The binder, an antibody Fv, covers a largely helical surface on the TFIIS central domain of rat transcription elongation factor A protein 2, where acidic and polar side chains lie among small hydrophobic patches. All structures and binding outcomes described here are computational predictions, and none comes from an assay.

Target sequence: VRNKCREMLTLALQTDHDHVAVGVSCEHLSSQIEECIFLDVGNTDMKYKNRVRSRISNLKDAKNPGLRRNVLCGAITPQQIAVMTSEEMASDELKEIRKAMTKEAIREHQMARTGGT

Starting Fv: VH: EVQLLESGGGLVQPGGSLRLSCAASGFTFSKAAMSWVRQAPGKGLEWVSSIRGNSNKAYYADSVKGRFTISRDNSKNTLYLQMNSLRAEDTAVYYCARSPLGGVYSDKNGGVWGQGTTVTVSS VL: QAVLTQPASLSASPGASASLTCTLRSGINVGEYNIYWYQQKPGSPPQYLLRYFSDSVKQQGSGVPSRFSGSKDASANAGILLISGLQSEDEADYYCMILHRLREVFGGGTKLTVL

Co-folded model of the target and the binder:
Amino acid sequence: VRNKCREMLTLALQTDHDHVAVGVSCEHLSSQIEECIFLDVGNTDMKYKNRVRSRISNLKDAKNPGLRRNVLCGAITPQQIAVMTSEEMASDELKEIRKAMTKEAIREHQMARTGGT
Amino acid sequence: EVQLLESGGGLVQPGGSLRLSCAASGFTFSKAAMSWVRQAPGKGLEWVSSIRGNSNKAYYADSVKGRFTISRDNSKNTLYLQMNSLRAEDTAVYYCARSPLGGVYSDKNGGVWGQGTTVTVSS
Amino acid sequence: QAVLTQPASLSASPGASASLTCTLRSGINVGEYNIYWYQQKPGSPPQYLLRYFSDSVKQQGSGVPSRFSGSKDASANAGILLISGLQSEDEADYYCMILHRLREVFGGGTKLTVL
């Protein structure tokens, strides 16, 4: 069970090939994340499986690529991501990063648009 | 400004109990993970316990597990440490601090620590 | 075996540099951890100095002078706190810390003397 969860977490970290530029071992990183989940829950039953599925889903989320990228670069450690809630993974800090990127995209397109609707 | 203020320390006999409090201000307490760290006289820092804000999940050092209980009241911005079955080796200054386990809510203000409250366990 | 090992003491002259080491136990790779550093003066609580993961992922504590910096020595499996331009007020105890297995793990501390 645990080895399969590590494989699935590895694939989630590799979403959109974001790991390539960072040069990190996703297998090693996923092993640390999984170990922290196991230590927090204490077994491999339903709460453990739900936690692993939650992390896989959030790390793959195309609407929140900043979470995956922060984990890959070490800004969010395995000890942190393993125990974060959905609210924390969509935190104001991550929202602020996403808002700043969106504002930059809007500035780049301002000359081509008259206000959308 | 972030501030942490501990209270509830004192002199207690072995086997006794104390409850420490930590009043927090200047940050969103409910989102922050919090820790107790102690320091025996002339010794180094020893982590005691942490509690997450999001789920109240708690973690303990092996030396205090089963005897100490960390808790929080987010409506009062207060962290607690209930200490039972106290031993001489629990004698220390107890500090309240923000924990890095709080995810992206890292210590922007330099990882603020309280001034500490002294617990003395002596017969 | 301790998870983090720090030398008990270190001496350096005013104006010089001090390099404080925090060595991780064999089997725990320093490259995978944020290394947190704290300063403690007698009679005072610890103060957060900085954390270091890599040159691109690090944080200076609020009000901490730039002469304090972090790095890592991969060959020694150690975190490094560098204090340049030593001043007399830098005389203190210095602790490193890592988050390991959902616990805060402190080193034993180094007493820095500025002579």

Numbering is sequential along each chain and follows no antibody scheme. Binder residues are marked heavy or light, and all others belong to the target. Each variant is made from the template, the best design up to that point.

With heavy Asn54Tyr, heavy Leu101Tyr and light Asn34His applied, predicted binding is greatly reduced. In the template, heavy Asn54 of CDR-H2 rests against Thr85 and hydrogen-bonds to Glu88, while heavy Leu101 only grazes Gln79 and light Asn34 only grazes Gly74 and Thr77. The variant cannot be placed reliably on the target, so the loss cannot be traced to any one of the larger side chains. The starting Fv remains the template.

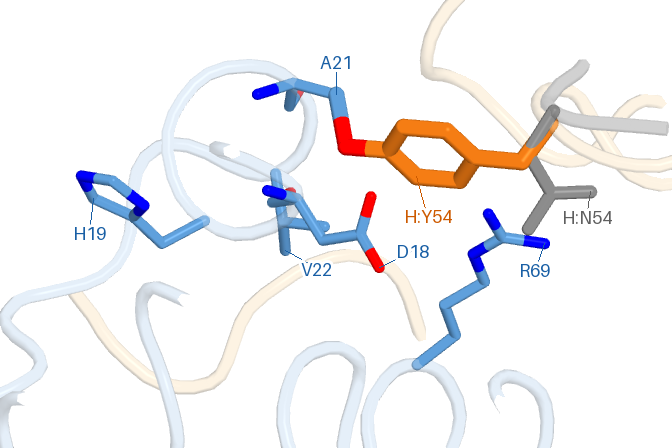
Heavy Asn54Tyr with the old binder overlaid on the new pose, showing the old side chain in gray, the new one in orange and target Asp18, His19, Ala21, Val22 and Arg69 in blue. These views use one predicted model apiece and draw its polar contacts as dashes; the description keeps to bonds found in a majority of the models.

Heavy Tyr105Ser, light Glu32Asn and light Val57His together leave the binder about on par with the template in modelled binding. The Fv docks differently. Light residue 32 leaves His28 and Gln32 for Cys36 and Pro78, and light His57 hydrogen-bonds to the backbone of Leu72 and Cys73, where the valine simply lay against Cys73 and Ala75. Heavy residue 105 makes only marginal contact in either form. One set of contacts apparently substitutes for another, and the template is kept.

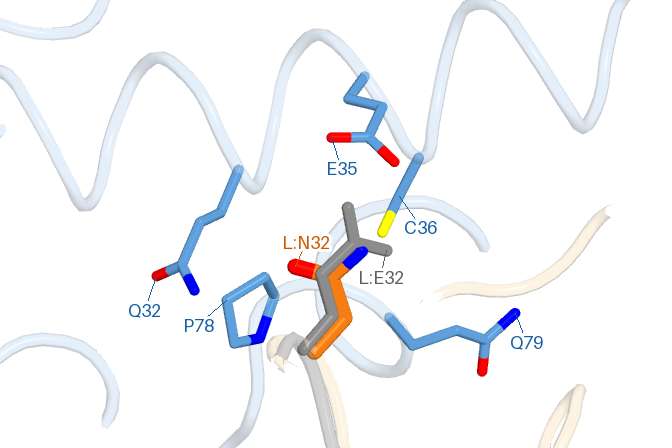
Light Glu32Asn near target Gln32, Glu35, Cys36, Pro78 and Gln79, with the old binder overlaid on the new pose.

In the light Glu32Phe variant, recognition of the target is predicted to be better. The glutamate in CDR-L1 hydrogen-bonds to His28 and Gln32, whereas the phenyl ring lies across Val24, His28 and Leu29. Light Tyr33 now supplies a hydrogen bond to Gln32, and the backbone of light Leu99 forms one with Gln79. The ring probably helps by burying a mostly nonpolar patch while its neighbor satisfies the glutamine. This variant becomes the template.

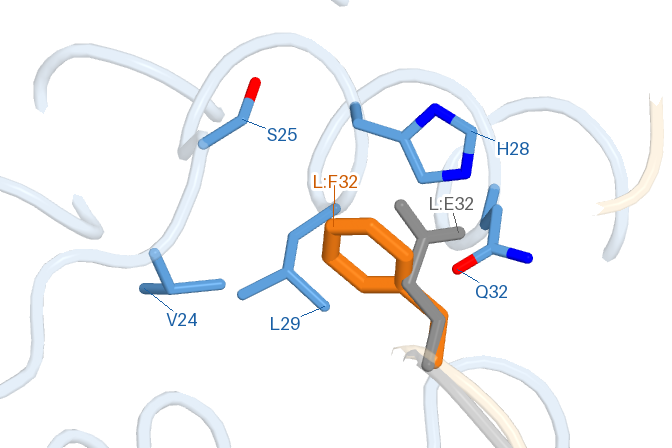
Light Glu32Phe among target Val24, Ser25, His28, Leu29 and Gln32, with the old binder overlaid on the new pose.

If light Val57Leu is applied, binding is expected to go down. The leucine in CDR-L2 keeps the valine's contact with Ala75 and also reaches Ala100 and His109, but the pose shifts. Heavy Asn54 loses its hold on Glu88, and heavy Val104 moves from Glu93 to Glu88. The longer side chain may gain local contact at the cost of the heavy chain's fit, and the valine is retained.

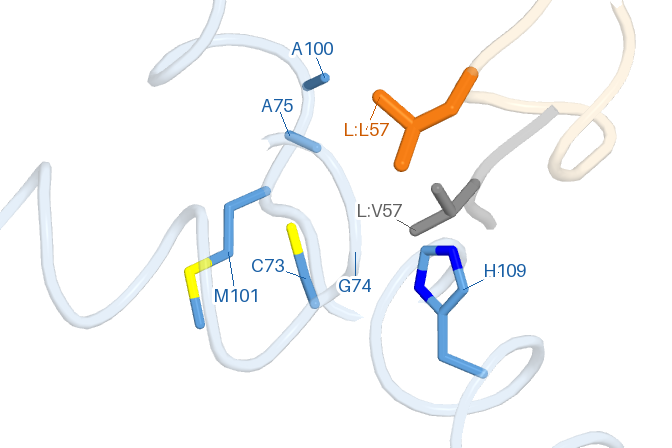
Light Val57Leu with target Cys73, Gly74, Ala75, Ala100, Met101 and His109.

For light Tyr33Lys, the model expects binding to fall. The tyrosine hydrogen-bonds to Gln32, while the lysine merely brushes Gln32 and Gln79, and the bond from light Leu99 to Gln79 also disappears. New salt bridges from heavy Arg52 to Glu88 and from heavy Lys57 to Asp40 do not make up the difference. A rigid ring probably presents a polar group to Gln32 more steadily than a flexible chain can. The tyrosine stays.

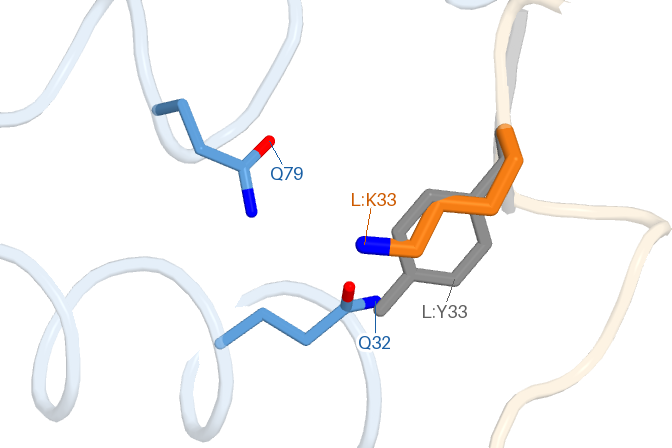
Light Tyr33Lys beside target Gln32 and Gln79.

With heavy Ser106Gly applied, predicted binding is slightly enhanced. The serine in CDR-H3 hardly reaches Ile97, and the glycine has no lasting contact. Elsewhere, light Phe32 and light Phe53 come against Arg113 and the backbone of light Asp55 hydrogen-bonds to Glu108, while some packing on Cys73, Glu88 and Glu93 is lost. The benefit appears indirect, perhaps arising from a more pliable loop. The mutation is carried forward.

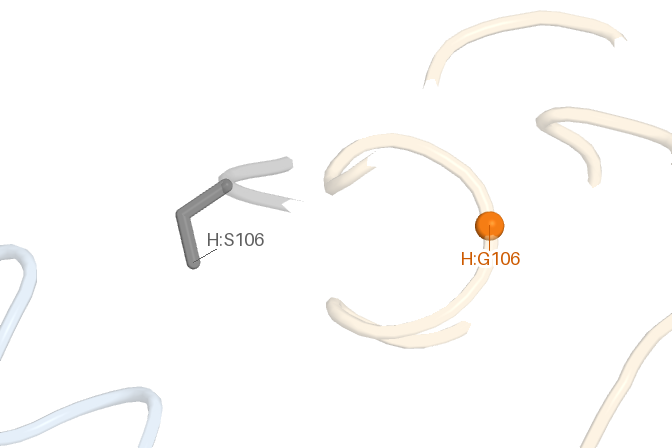
Heavy Ser106Gly with the old binder overlaid on the new pose and no target residue near enough to be drawn.

In terms of computed binding, heavy Gly102Val makes the binder inferior to the template. The glycine has no stable partner, and the valine only skims Glu88. Heavy Tyr105 gains contact with Met84 and Ile97, but light Phe32 slips off Val24. A branched residue may constrain CDR-H3 while burying little, although the contacts do not establish this. The glycine is kept.

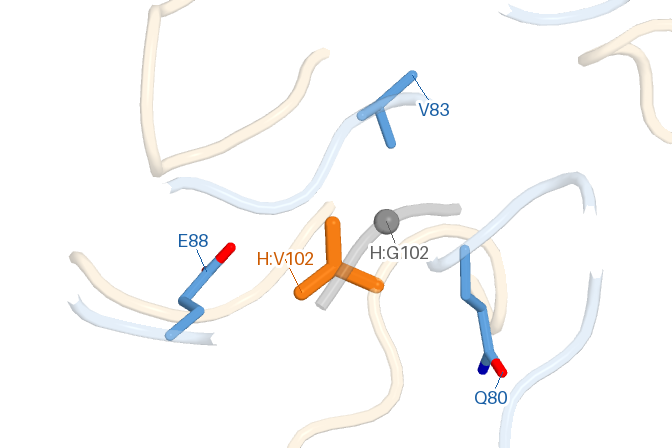
Heavy Gly102Val with target Gln80, Val83 and Glu88.

In the variant combining heavy Asn54Lys, heavy Lys57Arg and heavy Tyr59His, predicted recognition is essentially unchanged. Heavy Lys54 still rests on Thr85 and adds a salt bridge to Glu87. Heavy Arg57 and heavy His59 reproduce their predecessors' hydrogen bonds and packing at Asp40, which suggests that other donors can serve there. Heavy Lys31 also pairs with Glu87, while heavy Arg52 loses its bond to the Val83 backbone. The added charge pairs bring no net gain, and the template stands.

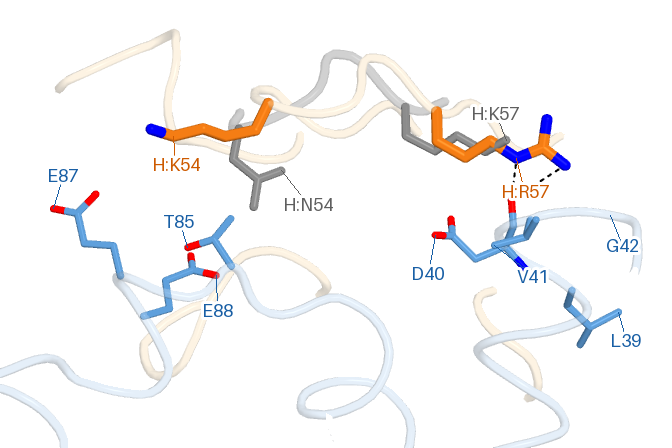
Heavy Asn54Lys and heavy Lys57Arg with target residues including Leu39, Asp40, Thr85, Glu87 and Glu88.

If heavy Arg52Phe is applied, binding is predicted to go down sharply. The arginine forms a salt bridge with Asp40, lies against Val83 and hydrogen-bonds to its backbone, despite the like charge of nearby Arg51. No dependable pose emerges for the variant. A phenyl ring can supply neither polar interaction, and these probably matter more than any relief from repulsion. The arginine is retained.

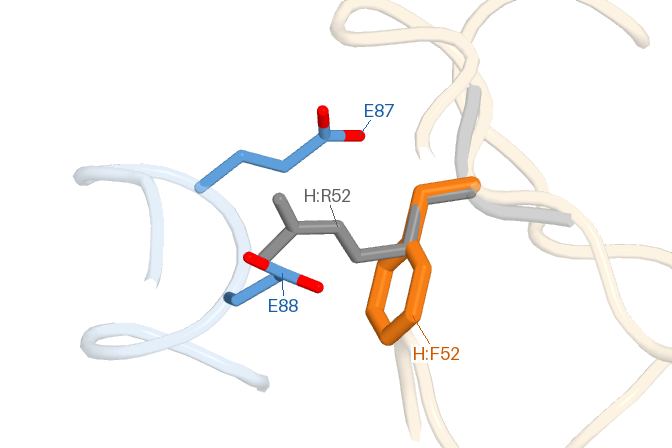
Heavy Arg52Phe near target Glu87 and Glu88, with the old binder overlaid on the new pose.

For heavy Tyr105Ile with light Phe32Asp and light Arg101Gly, the model expects binding to fall steeply. Light Asp32 hydrogen-bonds to His28 and Gln32 but gives up the ring's contacts with Val24, Leu29 and Arg113. Light Gly101 in CDR-L3 loses the arginine's salt bridge to Glu35 and most of its contact with Leu39. The pose shifts, separating heavy Arg52 from its charge partner Asp40. Heavy Ile105 settles among Ile76, Gln80, Met84, Leu94 and Arg98, where the tyrosine met only Glu93, yet this apparently cannot offset the losses. The template is unchanged.

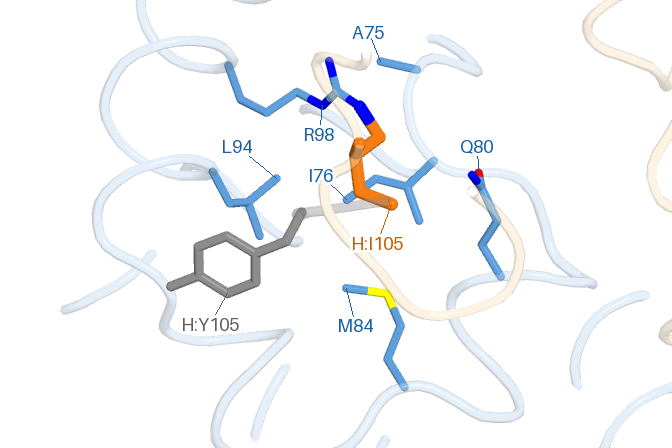
Heavy Tyr105Ile among target Ala75, Ile76, Gln80, Met84, Leu94 and Arg98, with the old binder overlaid on the new pose.

With heavy Tyr105Phe, light Phe32Asp and light Arg101Gly applied, modelled binding is greatly reduced. The complex is too uncertain for new contacts to be read. Because the outcome is similar with isoleucine or a conservative phenylalanine at heavy position 105, the shared light-chain mutations are the likelier cause, though their effects cannot be separated. None of these mutations is kept.

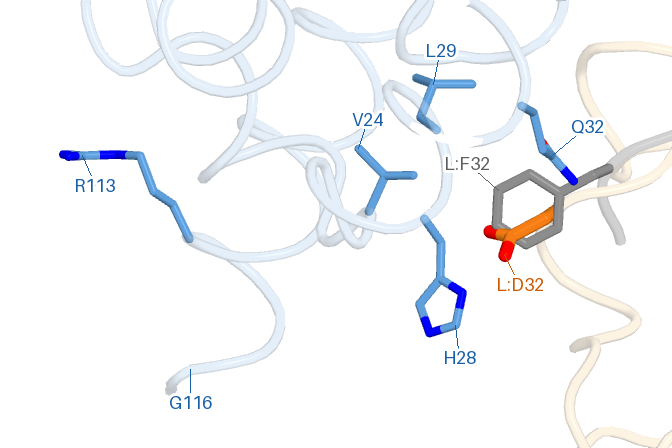
Light Phe32Asp with target Val24, His28, Leu29, Gln32, Arg113 and Gly116.

In terms of predicted binding, light Phe53Ile leaves the binder level with the template. The isoleucine keeps the contact with Gly74 but not those with His109 and Arg113. As the pose shifts, the backbones of heavy Pro100 and heavy Gly103 hydrogen-bond to Gln80, and light Asp55 loses both its bond to Glu108 and its proximity to that like charge. An aromatic ring seems dispensable here, but the template is not replaced.

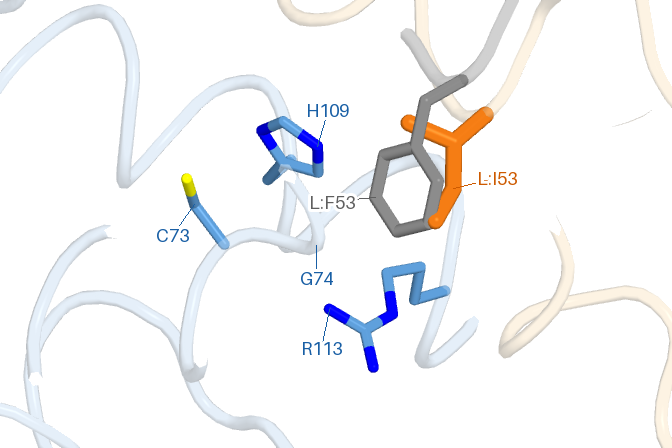
Light Phe53Ile with target Cys73, Gly74, His109 and Arg113.

In the variant carrying heavy Ala33Tyr, heavy Gly103Val and light Phe53His, computed recognition is slightly better. Heavy Tyr33 in CDR-H1 lies against Glu88 and hydrogen-bonds to it, where the alanine had no partner. Heavy Val103 covers Gln80 and Met84, whereas the glycine only grazed Gln80. Light His53 retains just Gly74. In the shifted pose, heavy Pro100, heavy Leu101 and light Asn34 engage Gln80, Gln79 and Gly74, respectively. The larger heavy-chain residues plausibly fill vacant space, but no single mutation can be credited. All three enter the template.

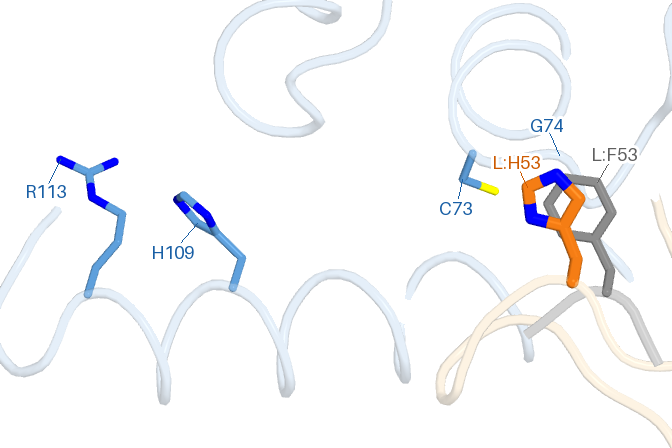
Light Phe53His with target Cys73, Gly74, His109 and Arg113.

If heavy Tyr33Ala, heavy Val103Gly and light Arg101Leu are applied, binding is expected to go down substantially. The two reversions remove the side-chain contacts with Glu88, Gln80 and Met84, although the glycine backbone bonds to Gln80 as the pose shifts. Light Leu101 still lies against Glu35 and Leu39 but cannot form the salt bridge. Since the reverted residues arrived with only a slight gain, the missing charge probably accounts for much of this large loss, though it is not tested alone. The variant is set aside.

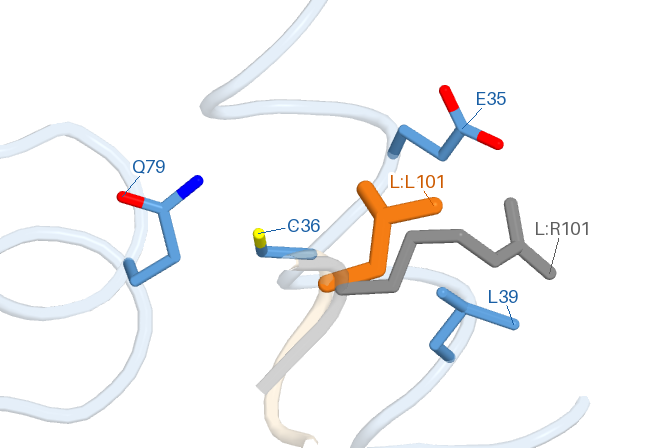
Light Arg101Leu with target Glu35, Cys36, Leu39 and Gln79.

The best design overall carries heavy Ala33Tyr, heavy Gly103Val, heavy Ser106Gly, light Glu32Phe and light Phe53His. Its predicted binding is far better than that of the starting Fv, and its interface is modelled with moderate confidence.

Final Fv: VH: EVQLLESGGGLVQPGGSLRLSCAASGFTFSKAYMSWVRQAPGKGLEWVSSIRGNSNKAYYADSVKGRFTISRDNSKNTLYLQMNSLRAEDTAVYYCARSPLGVVYGDKNGGVWGQGTTVTVSS VL: QAVLTQPASLSASPGASASLTCTLRSGINVGFYNIYWYQQKPGSPPQYLLRYHSDSVKQQGSGVPSRFSGSKDASANAGILLISGLQSEDEADYYCMILHRLREVFGGGTKLTVL

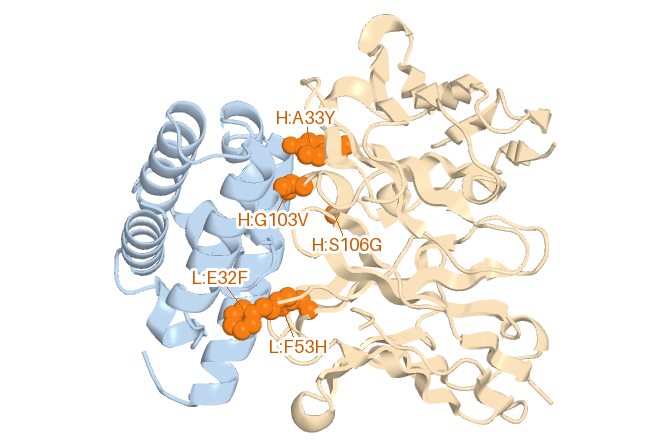
The whole final complex, with the target in pale blue, the binder in pale orange and the side chains that differ from the start as orange spheres.

The predictions favor a binder that meets Asp40 and Glu35 with positive charge, through heavy Arg52 and probably light Arg101, supported by hydrogen-bond donors at heavy positions 57 and 59. They favor an aromatic ring at light position 32 over Val24, His28 and Leu29, with tyrosine beside it to bond to Gln32. Light Leu102, never varied, provides nonpolar packing against Cys36, Leu39 and Val83. Smaller gains accompany glycine at heavy position 106 and the combination of heavy Tyr33, heavy Val103 and light His53, while light position 53 also tolerates isoleucine. The predictions disfavor uncharged replacements for either arginine, an acid at light position 32, lysine at light position 33, leucine in place of light Val57 and valine in place of heavy Gly102.